Mutational design of an antibody Fv against a DUF1858 protein

The target, a DUF1858 domain-containing protein from Bacillota: MAKFTPQSLVEDILNNPEAVKVVESLVPGVSKNPMIKMVKKFTLEKLSSLPQANLPKEKLDRLLQELNDKVKD

The starting Fv: VH: QVQLQQPGAELVKPGASVRLSCKASGYNFTKHFMYWVRQRPGQGLQSIGGIYPLVEATNFNERFKTKATLTVDKSSSIAYLQLNSLTSEDSAVYYCTRLEQAENSIVFGYWGQGTLVTVSA VL: DIQMTQTTSSLSASLGDRVTISCRASQDISNELNWYQQKPDGTVKLLIYYTNKLESGVSSRFSGSGSGTDYSLTIKNLEQEDIATYFCQQTYDEKLTFGGGTKLEIK

The site was a largely helical surface where M35, M38, V39, F42 and L50 lay among the lysines K37, K40, K41 and K46. VH covered its nonpolar side chains, with VH F33 spanning M35, M38, V39 and F42, while VL E32 and VL E94 formed salt bridges with K37 and K40. All structures and binding effects described here were predicted by computation, and none was measured.

Numbering runs sequentially along each chain. Antibody residues are marked VH or VL, and unmarked residues belong to the target. Each trial was built on and compared with the template, the best design up to that point.

Trial 1. With VH Y35H, VH Y52F, VH S105G and VH I106M, the variant underperformed the template in silico. VH H35 only grazed M38, where the tyrosine had rested, and VH M106 lost the isoleucine's contact with P34. VH F52 still met L50, and VH G105 remained marginal. Thinner cover over P34 and M38 was a plausible cause.

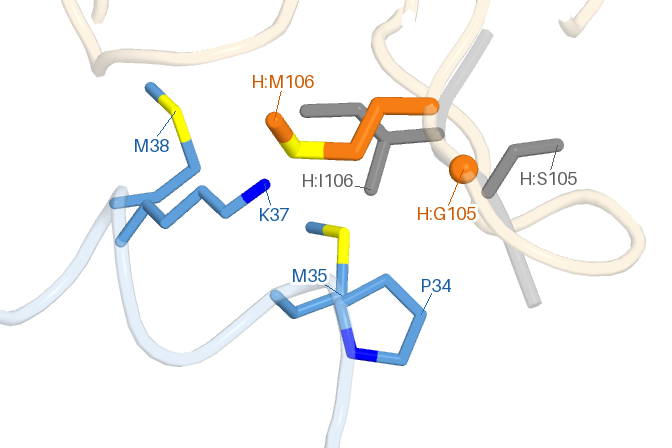
VH I106M and VH S105G near P34, M35 and M38, with old side chains in gray, new ones in orange and target residues in blue. Each close-up shows one of several predicted models, with close polar atoms joined by dashes; the discussion ignores those that don't recur across predictions.

Trial 2. VH Y52L, VH E103D and VL L96N together underperformed in silico. VH L52 reached F42 as well as L50, but the polar VL N96 scarcely met M38, and VH Y35 lost that methionine too. VH D103 drifted clear of P34. Better packing in CDR-H2 apparently did not offset the losses around M38.

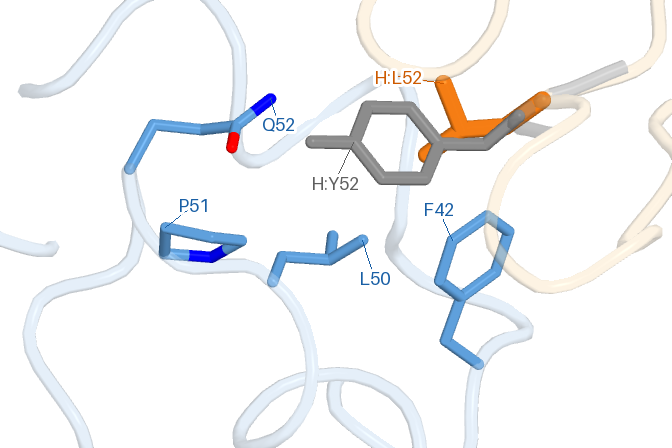
VH Y52L with F42, L50, P51 and Q52.

Trial 3. The combination of VH Y52T, VH V55S, VH S105I and VL E94L underperformed by a wide margin in silico. The Fv adopted a different pose, with VH T52 against K37 instead of L50 and VH S55 off the target. VL L94, unable to pair with K40, lay on M35 and V39. Losing both a charge pair and CDR-H2 bulk may have unsettled the original orientation.

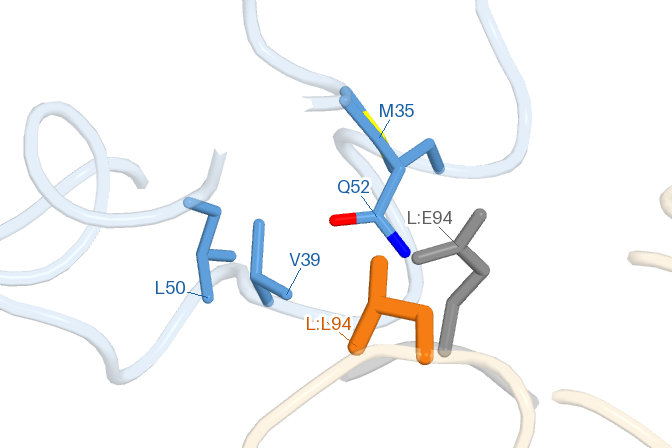
VL E94L with M35, V39, L50 and Q52, the old binder superposed on the new pose.

Trial 4. A variant carrying VH Y52H, VH L54R, VH A57Q and VH V107A outperformed the template in silico and replaced it. VH H52 touched F42 in addition to L50. VH R54 lay along L50 and P51 and hydrogen-bonded to the S49 backbone, while VH Q57 kept the F42 contact and added a hydrogen bond to K46. Long side chains with polar tips can cover a nonpolar patch and bond at its rim, which may explain the gain. VH A107 stayed off the target, and the unchanged VH Q101 gained a hydrogen bond to N33.

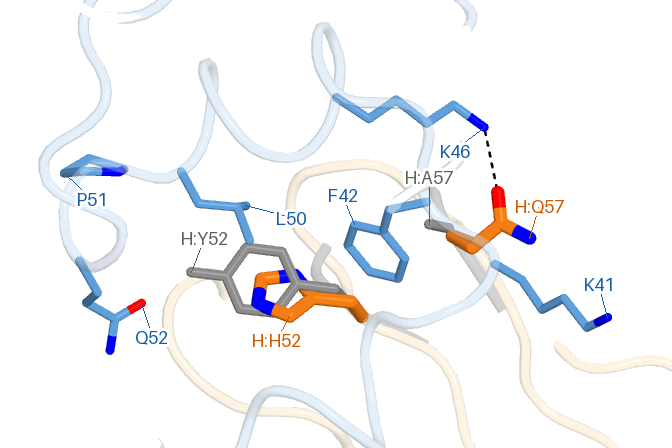
VH Y52H and VH A57Q with F42, K46 and L50.

Trial 5. Introducing VH L99Q, VL T91N, VL E94A and VL L96G made the design underperform severely in silico. VH Q99 lost M35, VL G96 had no side chain to offer M38, and VL A94 gave up the K40 salt bridge. VL N91 retained the main-chain hydrogen bond to K37. The loss of packing and charge pairing probably both mattered.

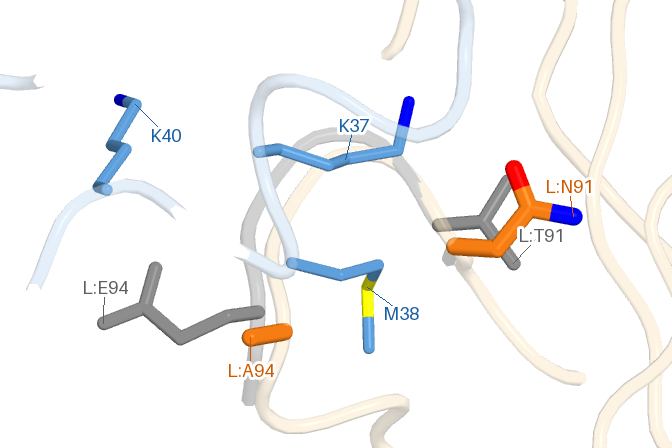
VL E94A and VL T91N with K37, M38 and K40.

Trial 6. VH R54M, VH Q57W, VL Y92A and VL L96N greatly underperformed in silico. No reliable pose emerged, so the new contacts were unknown. The mutations removed the polar groups that had bonded to S49 and K46, along with a leucine beside M38.

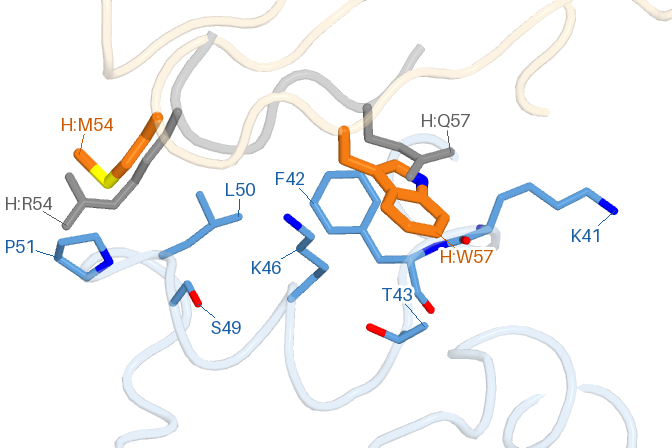
VH Q57W and VH R54M with F42, K46, S49 and L50.

Trial 7. The set VH H52M, VH V55M, VH Q101Y and VL E94D also underperformed markedly in silico. Most contacts survived: both methionines met F42 and L50, and VL D94 still paired with K40. VH Y101 lost the hydrogen bond to N33, but the contacts hardly explained so large a drop.

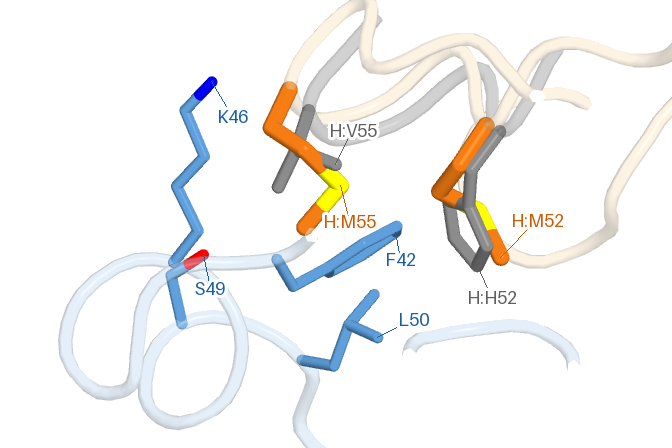
VH V55M and VH H52M with F42, K46 and L50.

Trial 8. Given VH F33L, VH V55W, VH N104D and VH S105V, the Fv heavily underperformed in silico. Its placement on the target was uncertain. Leucine may have been too small to replace the central phenylalanine, or tryptophan too large beside F42 and K46. The other mutations fell at positions that had only brushed P34.

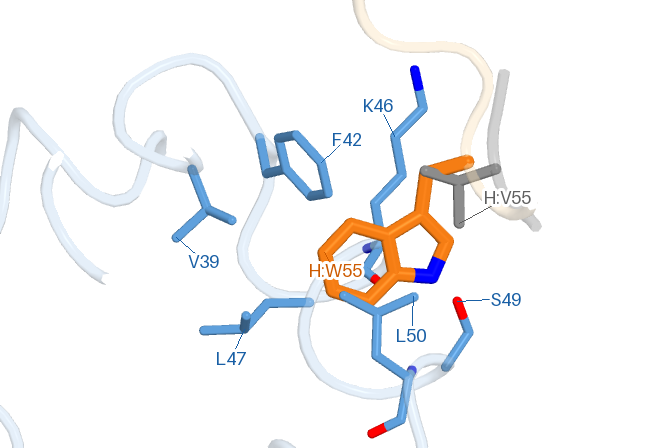
VH V55W near F42, K46 and L50, the variant superposed on the template's pose.

Trial 9. VH H52G, VH Q101F and VL E32F produced a design that underperformed sharply in silico. It could not be positioned with confidence. Glycine removed the ring that had covered F42 and L50, and phenylalanines could reproduce neither the N33 hydrogen bond nor the K37 salt bridge.

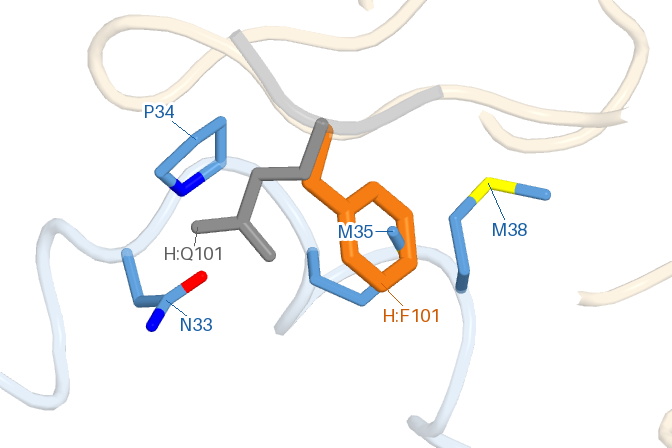
VH Q101F near N33, P34 and M35, the variant superposed on the template's pose.

Trial 10. The mutations VH N59W, VH L99W, VL E94Y and VL L96M underperformed drastically in silico, leaving no dependable pose. All the replaced residues had touched M38, VH N59 through a hydrogen bond to its backbone. Larger side chains may have crowded that methionine, and the acidic partner of K40 was gone as well.

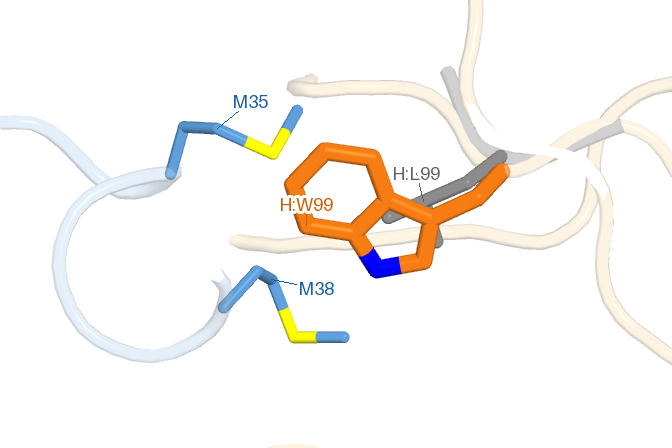
VH L99W near M35 and M38, the variant superposed on the template's pose.

Trial 11. With VH L99W, VH Q101E and VL E32W, the design underperformed far below the template's level in silico. VH W99 still met M35 and M38, but VH E101 lost N33 and P34. VL W32 lay against P34 instead of pairing with K37, and VL T91 lost its hydrogen bond to that lysine. Releasing K37 was one likely cost.

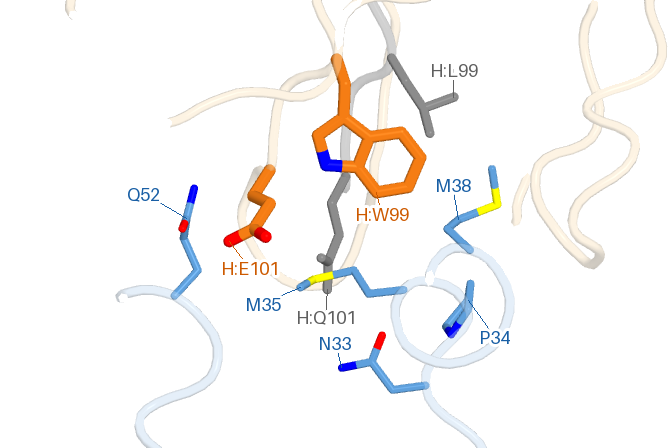
VH Q101E and VH L99W with N33, P34, M35 and M38.

Trial 12. VH K31R, VL T91Y and VL D93E performed on a par with the template in silico and were not retained. VH R31 met Q52 as the lysine had, and VL E93 stayed marginal to K37. VL Y91 kept the bond to K37 and took up P34, which VH Q101 released. The hydrogen bonds at VH 31 and VL 91 came from the antibody's main chain, which may explain why these substitutions were tolerated.

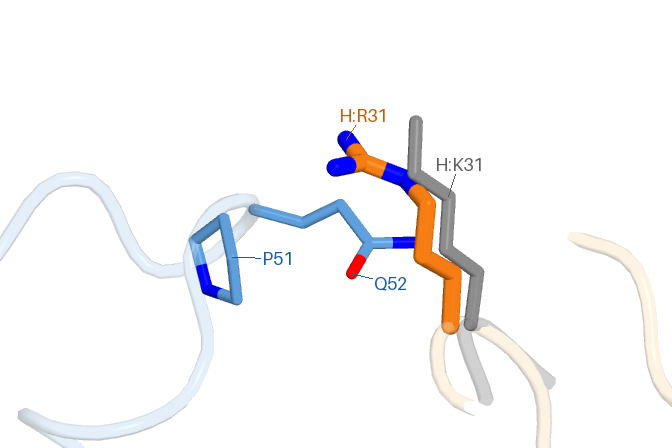
VH K31R with P51 and Q52.

Trial 13. Combining VH F33W, VH Q57F and VL L96P gave a variant that underperformed steeply in silico. Despite its larger ring, VH W33 lost M35 and V39, and VH H52 left F42 and L50. VH F57 lay against K41, F42 and K46 but could not hydrogen-bond, and VL P96 missed M38. Added aromatic bulk seemed to disturb the fit.

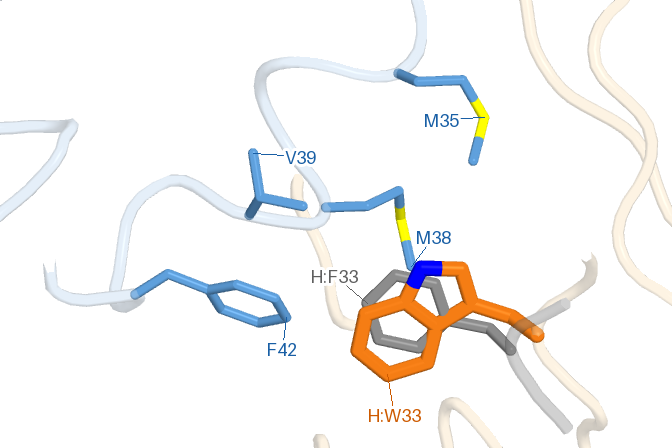
VH F33W with M35, M38, V39 and F42.

Trial 14. VH K31G, VH F33T, VH H52W and VL T91D underperformed to a large degree in silico. The predicted arrangement was too uncertain to read contacts from. Threonine was probably too short to span M35 through F42, though the other mutations could also have contributed.

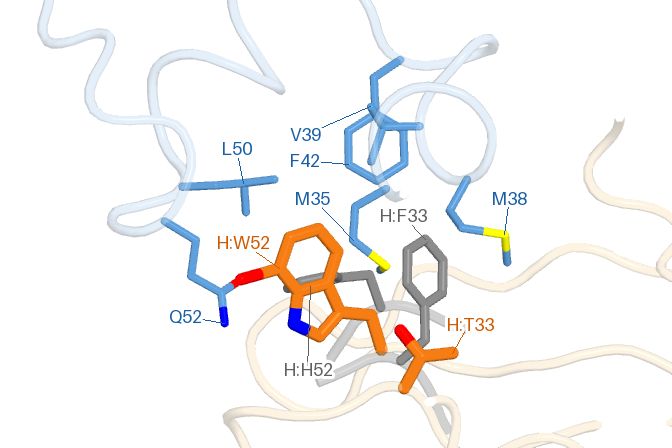
VH H52W and VH F33T with M35, M38, V39, F42 and L50.

Trial 15. The Fv bearing VH Y35L, VH N104G and VL L96V strongly underperformed in silico. Again no trustworthy pose was found. VH Y35 and VL L96 had both bordered M38, so shortening them may have opened a gap, whereas VH N104 had only skimmed P34.

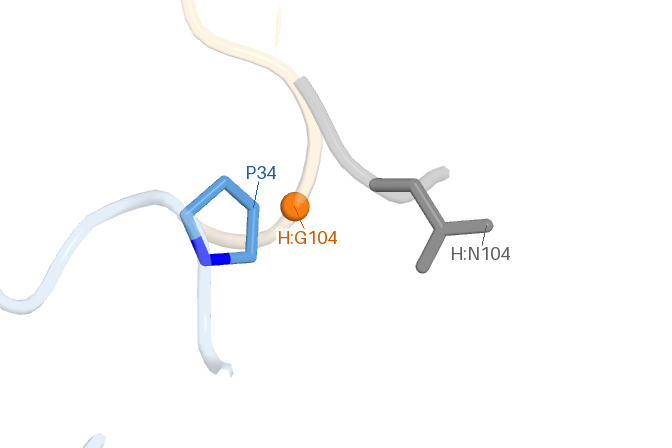
VH N104G near P34, the variant superposed on the template's pose.

Trial 16. VH Y35V, VH S105M, VH I106M and VL Y92W substantially underperformed in silico. VH V35 fell short of M38, and VH M106 lost M35. The larger VH M105 and VL W92 remained peripheral. As in trial 1, reduced cover of the target's methionine region was a plausible cause.

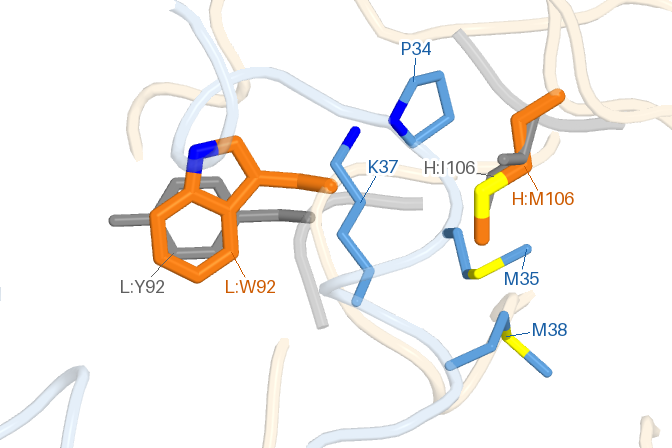
VH I106M and VL Y92W with P34, M35, K37 and M38.

Trial 17. With VH K31N, VH T58A and VL D93S, the variant outperformed the template in silico and succeeded it. VH N31 kept the main-chain hydrogen bond to Q52 but shed the lysine's packing there. VH A58 stayed off the target, and VL S93, like the aspartate, only grazed K37. VH Q57 gained a hydrogen bond to the K41 backbone as VH R54 lost its bond to S49. The K41 bond had also appeared in trials 11 and 12, so the contacts did not clearly explain the gain.

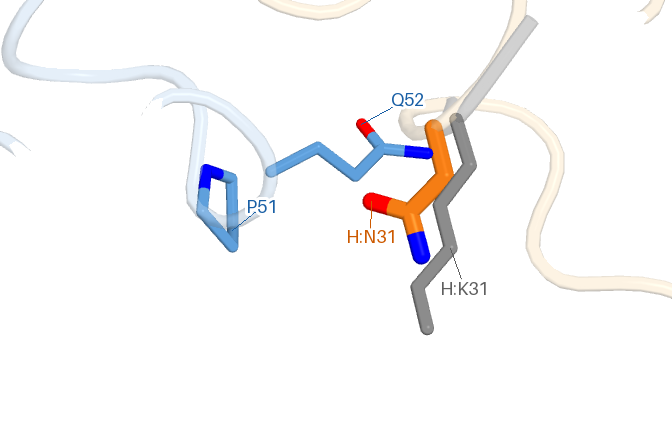
VH K31N with P51 and Q52.

The best design combined the mutations of trials 4 and 17. It far outperformed the starting Fv in silico, and its interface was predicted with confidence.

Its sequence: VH: QVQLQQPGAELVKPGASVRLSCKASGYNFTNHFMYWVRQRPGQGLQSIGGIHPRVEQANFNERFKTKATLTVDKSSSIAYLQLNSLTSEDSAVYYCTRLEQAENSIAFGYWGQGTLVTVSA VL: DIQMTQTTSSLSASLGDRVTISCRASQDISNELNWYQQKPDGTVKLLIYYTNKLESGVSSRFSGSGSGTDYSLTIKNLEQEDIATYFCQQTYSEKLTFGGGTKLEIK

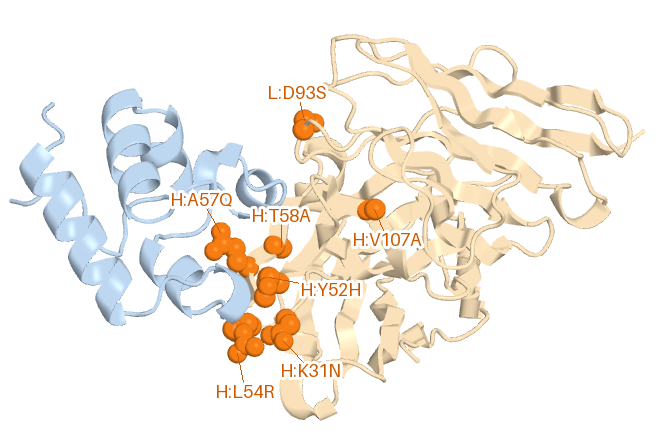
The final complex, with the target in pale blue, the Fv in pale orange and side chains that differ from the start as orange spheres.

Because mutations were always tested in groups, the preferences at single positions are inferences. The predictions favored a close nonpolar fit around M35 and M38, provided by VH F33, VH Y35, VH L99, VH I106 and VL L96. Every variant altering one of these underperformed in silico, whether the replacement was smaller, larger or more polar.

Around F42 and L50, the predictions favored VH H52 and the compact VH V55, flanked by the long, polar-tipped VH R54 and VH Q57. They also favored glutamates at VL 32 and VL 94 for K37 and K40, and amides at VH 59 and VH 101 for the M38 backbone and N33. VH 31 and VL 93 accepted some variation, with small neutral polar residues in the best design. The changes to avoid, on this computed evidence, were opening or crowding the space around M38, removing the lysines' acidic partners, and replacing hydrogen-bonding side chains with bulky aromatics.